The binder covers one face of a bacterial HicA-like toxin, from the HicAB toxin-antitoxin system: a stretch of β-sheet, its loops and a neighboring helix. None of these binders has been made or tested, so structures and binding effects alike are predictions.

Target sequence: MTIGANSDTMRHEQKIIEQMRGEPANVRFNDLFKVCETYFGTARQSGSSHAVFKMPWPGDPRVNIQNDHGKAKVYQVRQVLEAIDKLKERQS

Starting minibinder, 84 residues: MDVKAIAEAALPDRYRVADAEVEDDGEIFVDAFVREPVTAAEARAAADAISRELPGHSGYLNVFIMLGDELSVFPKSVRIPLNQ

Computed backbone of the complex, before any changes:
């Protein structure tokens, strides 16, 4: 098993990212969680509904996502997108 | 317990509480927006202000502070233990 995402996983997650950009109110929590694991690594999960991801740059930046009856919250979807964009910017 | 109302009352008006929950493991999560950046010290003071209104609660308080509608900034976070 590869450590990074394979091409099929990346295509699936690219579709989720497109949904996050176009329809952030309709993103399922489990889809958002998968995207976050791909880009940010293993979460600290708290209780049954919260997952916190550490960002890979200096300071103590973190992104929280929460399961709201199967859906993600819109502002958390936007925070994750911004974090992904920042990650890609730093890699360029 | 209405932790969102508690957080709203504890924080200065420059904070807008978007959500607050108590998890089934006892941890508390508060998401708040600000219109201008806060320092690390100001973020800690916000968390301390909320924690003072949670007497008898144990576990951790997690506060995520987000700059308004600015997409180039993601939240500052503060995690502090609650009094026991």
């Amino acid at each position: 098993m590869t450590i990074g995402a394979n091409s099929d996983t990346m295509r699936h997650e690219q579709k989720i990212i497109e949904q996050m950009r176009g329809e952030p109110a309709n993103v399922r929590f489990n889809d958002l969680f998968k995207v976050c694991e791909t880009y940010f690594g293993t979460a600290r999960q708290s209780g049954s509904s919260h997952a916190v991801f550490k960002m890979p740059w200096p300071g103590d930046p973190r992104v929280n996502i929460q399961n709201d009856h199967g859906k993600a919250k819109v502002y958390q979807v936007r925070q994750v997108l911004e974090a992904i964009d920042k990650l890609k910017e730093r890699q360029s | 317990m209405d932790v969102k109302a508690i957080a709203e009352a504890a924080l200065p008006d420059r904070y807008r509480v978007a959500d607050a929950e108590v998890e089934d493991d006892g941890e508390i999560f508060v998401d708040a927006f600000v219109r201008e950046p806060v320092t690390a010290a100001e973020a800690r003071a916000a968390a301390d202000a909320i924690s003072r209104e949670l007497p008898g609660h144990s576990g951790y308080l997690n506060v995520f502070i987000m700059l308004g509608d600015e997409l180039s900034v993601f939240p500052k976070s503060v995690r502090i233990p609650l009094n026991q």

The binder's acidic Glu23, Asp24, Asp25 and Glu27 meet the target between Arg44 and His50. Binder Phe29 and Phe64 lie on the target's sheet, while binder Ala18, Asp31 and Phe33 surround Tyr75 of the target's helix.

## Design 1

R14D/V38I/M66I/R79K leaves predicted affinity about the same as at the start. In the binder's third strand, Met66 rests against target Tyr75 and Gln79, whereas the shorter, branched isoleucine reaches only Tyr75. Lys79 keeps a positive charge near target Arg44 and also approaches Arg62. Loop positions 14 and 38 make no lasting contact.

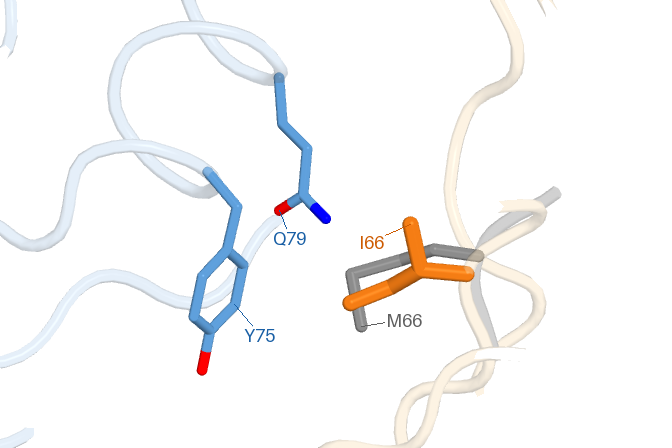
M66I beside target Tyr75 and Gln79, with the old side chain gray, the new one orange and target residues blue. The close-ups each come from a single predicted structure, whose polar contacts are dashed; only those that persist from model to model count as bonds in the text.

## Design 2

D25N/F29L/S72H/F74V is predicted to weaken binding relative to the start. Originally, binder Asp25 hydrogen-bonds to target Ser46 and the Gly47 backbone, Phe29 covers target Ser46, His50 and Asn64, and Phe74 meets target Trp57, Pro61 and Lys86. Smaller side chains may fill these surfaces poorly, but the variant cannot be placed reliably.

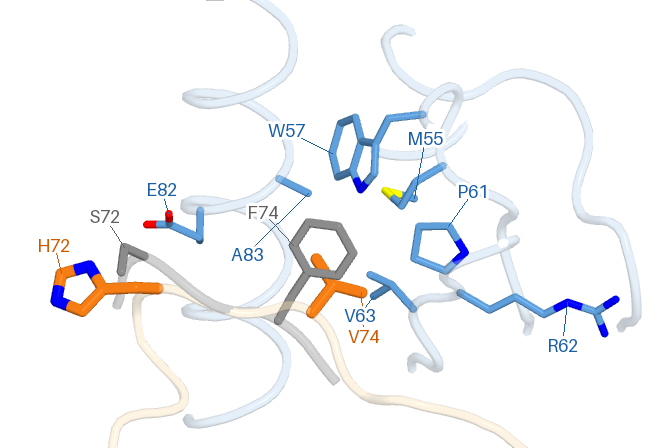
F74V and S72H, with target residues including Trp57, Pro61 and Glu82.

## Design 3

A40V/S72D/R79K is expected to neither help nor hurt. Binder Ser72 only grazes target Glu82; aspartate sits against it, adding contact but pairing like charges. Helix position 40 stays out of the interface, and binder Asn62 loses its hydrogen bond to target Arg44.

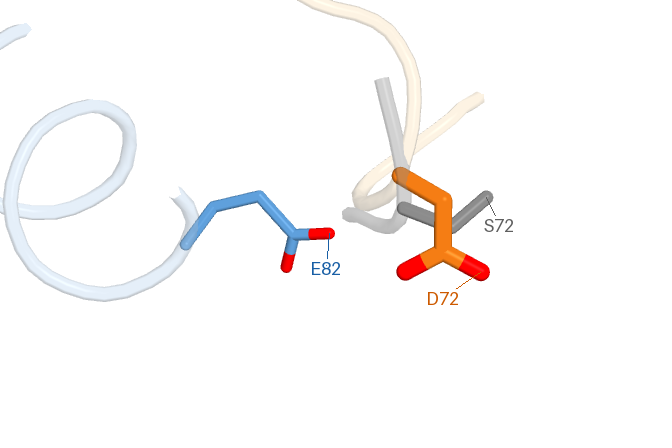
S72D beside target Glu82.

## Design 4

With E21D/E27L/F29S/V73K, predicted affinity is much lower than at the start. Binder Glu27, in the second strand, forms a salt bridge with target Arg44 and a hydrogen bond with Ser46, and leucine can make neither. Ser29 and Asp21 also shorten side chains that lean on target His50. These are plausible losses, although the new binding geometry is uncertain.

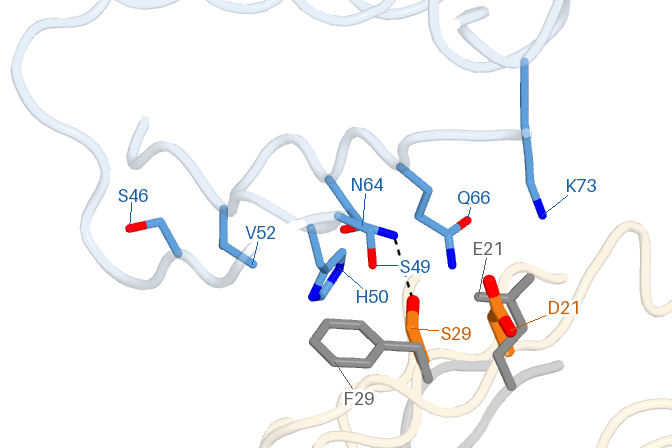
F29S and E21D, with target residues including Ser46, His50 and Asn64.

## Design 5

F29I/D31T/E70L/F74L is expected to hurt badly. Binder Asp31 normally hydrogen-bonds to target Tyr75 and Gln76, and threonine may be unable to stand in for its carboxylate. The rings at 29 and 74 disappear too, while Glu70 has little contact to lose. No dependable complex emerges to separate these effects.

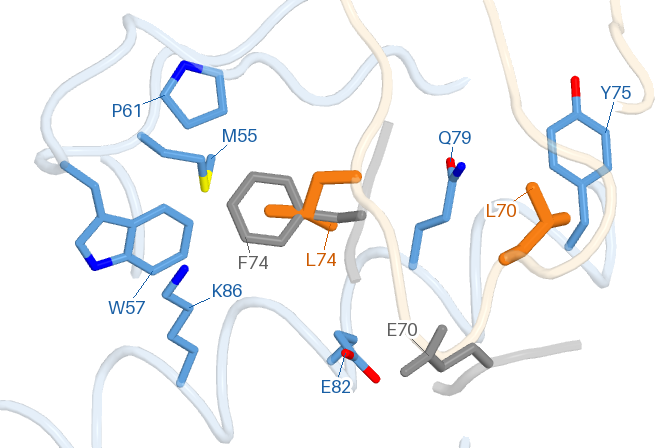
F74L and E70L, with target residues including Trp57, Glu82 and Lys86.

## Design 6

E23H/F33P/F64T/S77D is predicted to weaken binding greatly. Binder Glu23 hydrogen-bonds to target Ser49, His50 and the Ser48 backbone, an arrangement histidine probably cannot copy. Proline may distort the second strand beside target Tyr75, and Thr64 removes a ring from target Val52 and Asn64. The variant's own contacts are unresolved.

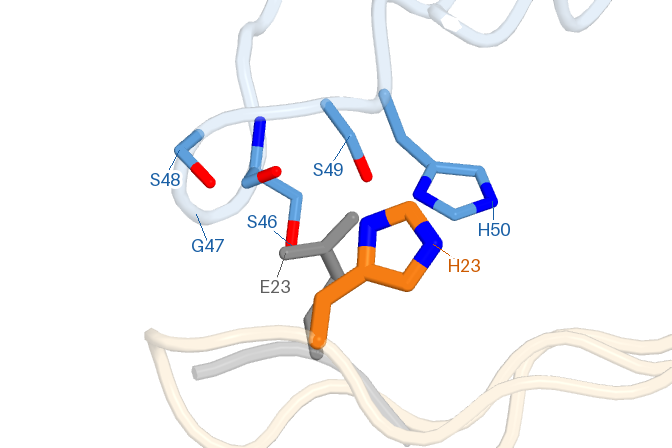
E23H overlaid on the earlier design's pose, beside target Ser46 through His50.

## Design 7

M66Q/L71G/R79K brings no clear change in predicted affinity. Binder Gln66 touches target Tyr75 but leaves Gln79, which instead hydrogen-bonds to the backbone of binder Gly71. Lys79 settles against target Arg62, while binder Asn62 releases target Arg44. Gains and losses may cancel.

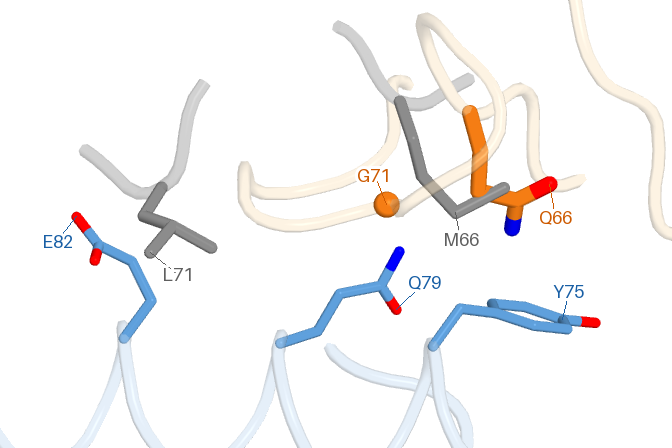
M66Q and L71G with target Tyr75, Gln79 and Glu82.

## Design 8

Predicted affinity holds roughly steady with D19S/S72E/R79E. Reversing the charge at binder position 79, in the fourth strand, creates salt bridges with target Arg44 and Arg62. However, Ser19 gives up the aspartate's hydrogen bond to target Gln66 and salt bridge with Lys73, perhaps offsetting that gain. Position 72 still only brushes target Glu82.

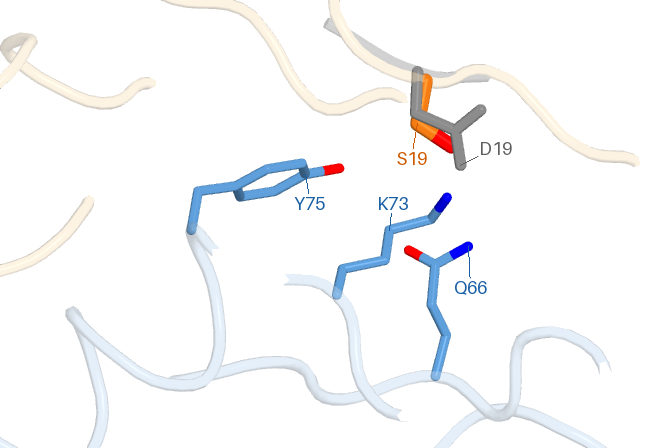
D19S with target Gln66, Lys73 and Tyr75.

## Design 9

F29Y/F64D/L71F/S77R sharply lowers predicted affinity. Asp64 puts a charge where phenylalanine covers the target's nonpolar Val52, and Tyr29 adds a hydroxyl to the neighboring packed surface. Burying either could be costly, as could bringing binder Arg77 near target Arg62. Without a trustworthy pose, these remain inferences.

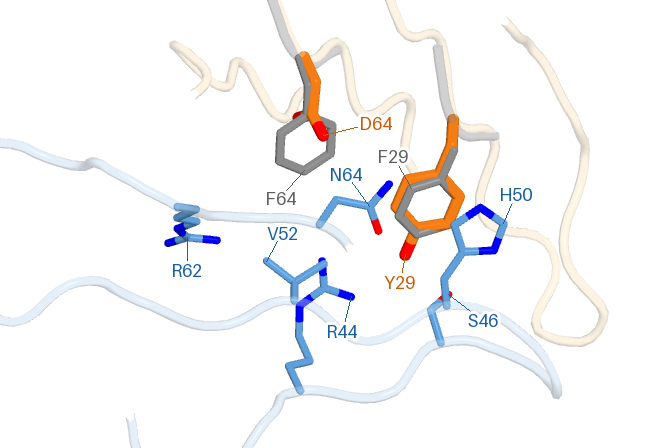
F29Y and F64D overlaid on the earlier design's pose, near target His50, Val52 and Asn64.

## Design 10

E23N/D24S/F33D/F74Q is expected to hurt severely, so the start remains the best design so far. The mutations remove binder carboxylates that hold the target's Ser48 loop, along with the rings facing target Tyr75 and Trp57. Where this variant would sit is unclear, and no mutation can be singled out.

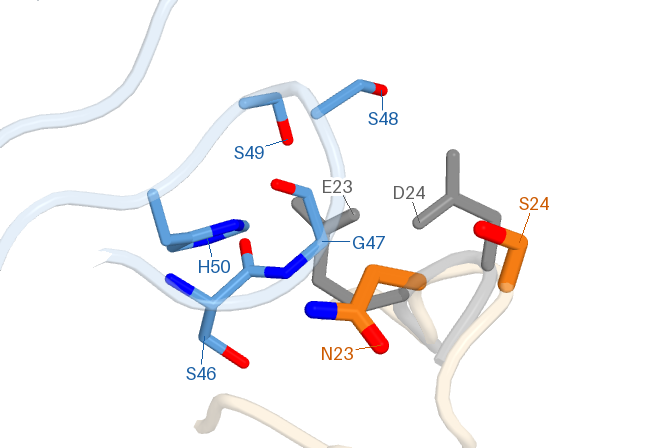
E23N and D24S overlaid on the earlier design's pose, beside target Ser46 through His50.

## Design 11

V38I/M66Q/L67N/S72D is predicted to strengthen binding, and all four mutations carry forward in the new best design so far. Binder Gln66 trades methionine's contact with target Tyr75 for a hydrogen bond to Gln79, a natural pairing of amides. Asp72 skims target Glu82, and positions 38 and 67 stay off the interface. M66Q and S72D each appear earlier without a gain, so the benefit may depend on the combination.

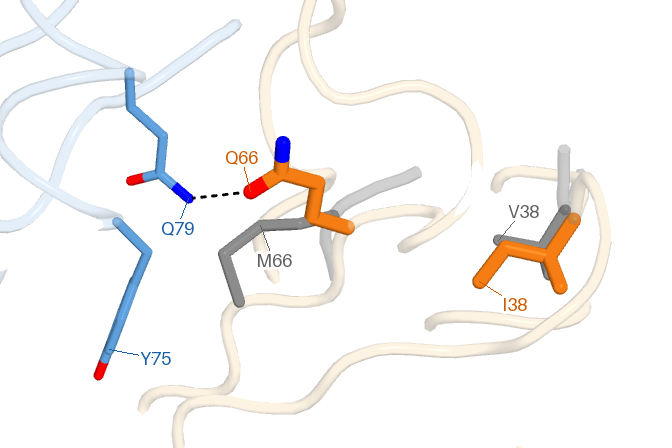
M66Q and V38I, with target Tyr75 and Gln79.

## Design 12

A18I/D31L/R79D has much lower predicted affinity than design 11. There, binder Asp31 hydrogen-bonds to target Asn64, Tyr75 and Gln76, which a leucine side chain cannot do. Ile18 may also crowd Tyr75. The variant has no reliable placement, but design 8 tolerates an acid at binder position 79, making the other mutations likelier causes.

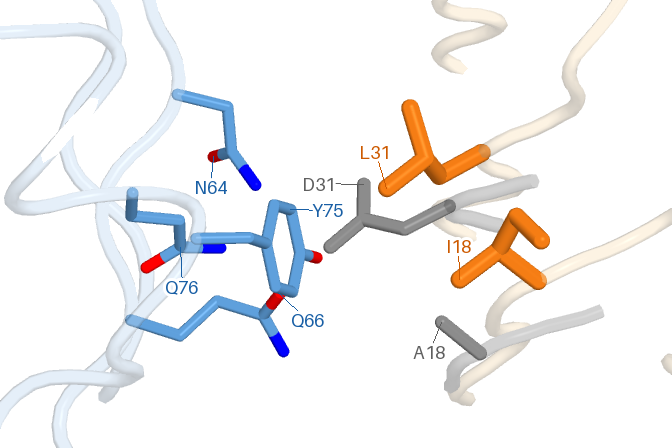
D31L and A18I with target Asn64, Gln66, Tyr75 and Gln76.

## Design 13

D19L/D25N/P75N/S77W is predicted to weaken binding substantially. Leucine cannot keep binder Asp19's hydrogen bond to target Gln66, and Asn25 removes a charge beside target Ser46. Replacing Pro75, which rests on target Gln79, may loosen the binder's loop, while Trp77 adds bulk near target Asp60 and Arg62. The new contacts cannot be assigned.

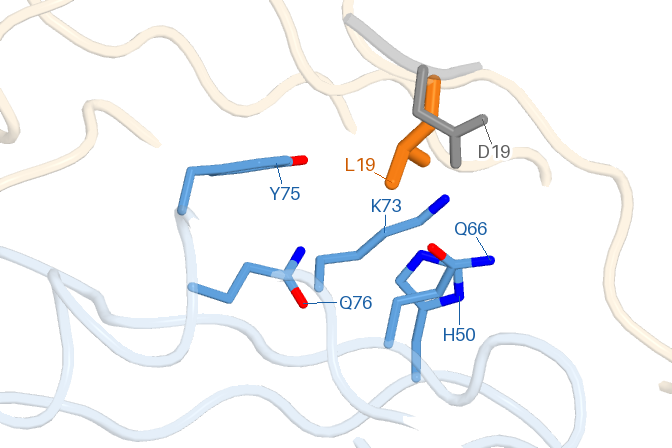
D19L with target residues including Gln66, Lys73 and Tyr75.

## Design 14

A18E/N62D/F74R is expected to hurt greatly. In design 11, binder Ala18 fits against target Tyr75, Asn62 hydrogen-bonds to target Arg44, and Phe74 lies among target Trp57, Glu82, Ala83 and Lys86. Larger, charged groups at 18 and 74 may suit these packed sites poorly, though the modelled complex is too uncertain to tell.

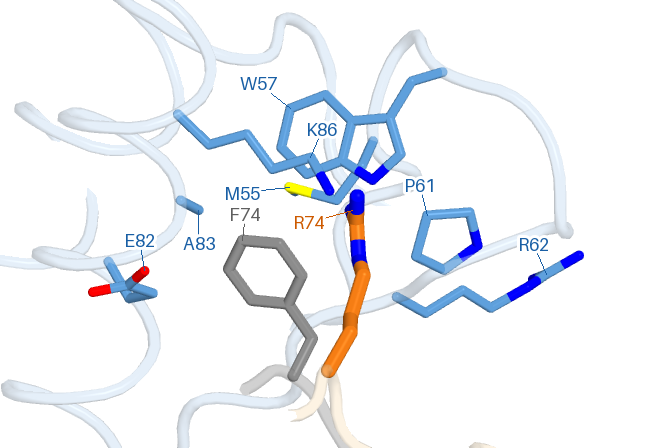
F74R overlaid on the earlier design's pose, near target Trp57, Glu82, Ala83 and Lys86.

## Design 15

Predicted affinity is far lower with F29S/D72K/F74N. The binder exchanges its rings on the target's sheet and beside target Trp57 for small polar groups, and reverses a charge at the rim. No convincing pose results. Lost packing at binder position 29 is a plausible contributor, as in design 4.

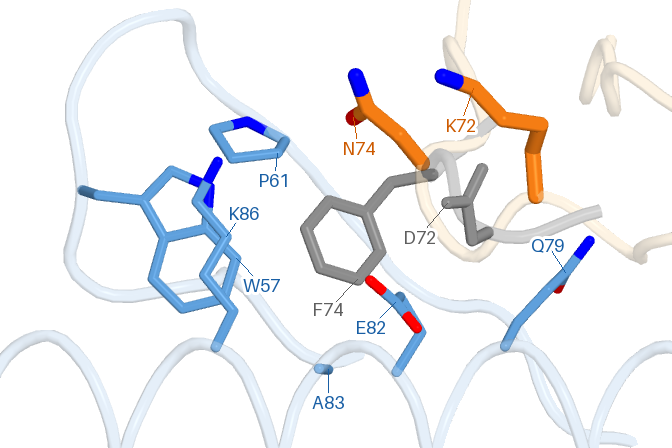
F74N and D72K overlaid on the earlier design's pose, near target Trp57, Glu82 and Lys86.

## Design 16

R14E/L71D/F74Q leaves predicted affinity about level with design 11, which stays the best design so far. Binder Gln74 keeps contact with target Trp57, Glu82 and Ala83, though not Lys86, so a ring is apparently dispensable in this setting. Asp71 scarcely reaches target Glu82, and position 14 remains uninvolved.

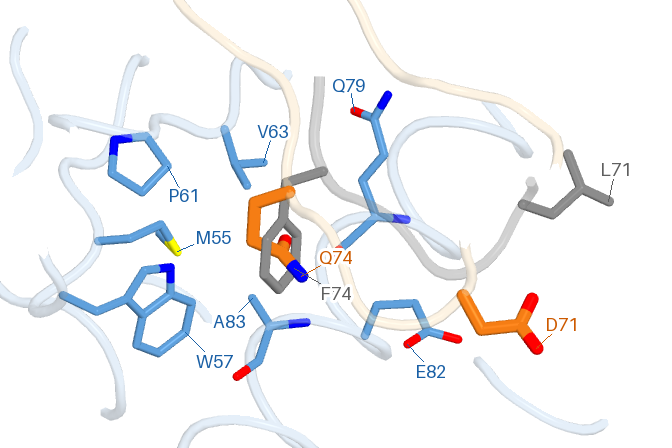
F74Q and L71D with target residues including Trp57, Glu82 and Ala83.

## Design 17

R44E/L71N/R79K is predicted to strengthen binding greatly over design 11, and the mutations are kept. Binder Lys79 remains near target Arg44 but no longer presses against it as arginine does. Asn71 grazes target Glu82, and the binder's own position 44, in its second helix, makes no lasting contact.

Elsewhere, binder Phe64 gains packing against target Arg62 and Val63, and Asp72 forms a salt bridge with target Lys86, while binder Asn62 and Phe74 release target Arg44 and Glu82, respectively. A more negative binder may suit this basic surface. R79K accompanies no gain in designs 1, 3 and 7, so the credit stays with the set.

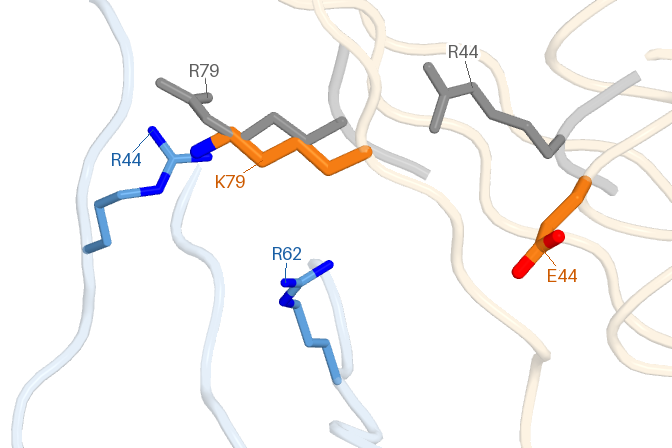
Binder mutations R79K and R44E, with target Arg44 and Arg62.

## What the predictions favor

Design 17 is the best overall, carrying V38I/R44E/M66Q/L67N/L71N/S72D/R79K, with much higher predicted affinity than the start.

Final sequence: MDVKAIAEAALPDRYRVADAEVEDDGEIFVDAFVREPITAAEAEAAADAISRELPGHSGYLNVFIQNGDENDVFPKSVKIPLNQ

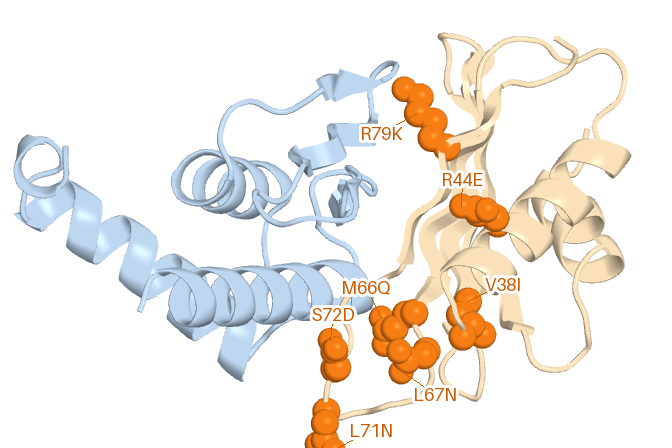
The final complex, with the target pale blue, the binder pale orange and side chains that differ from the start as orange spheres.

The predictions favor phenylalanines at binder positions 29 and 64, covering the target's sheet around Val52 and Asn64. They favor acids at 23, 24, 25 and 27 for the target's serine-rich turn and Arg44, and a small Ala18, hydrogen-bonding Asp31 and aromatic Phe33 around target Tyr75. Every design altering these positions loses predicted affinity, although always with other mutations present.

The edges allow more variety. The favored combination has binder Asp19 pairing with target Lys73, Gln66 with target Gln79, and Asp72 with target Lys86. Binder Phe74 fills the site beside target Trp57, where glutamine can also be tolerated, and binder position 79 accepts either charge. The changes to avoid are those that shrink the central phenylalanines or make them polar, strip the hydrogen-bonding carboxylates from the core interface, or crowd target Tyr75.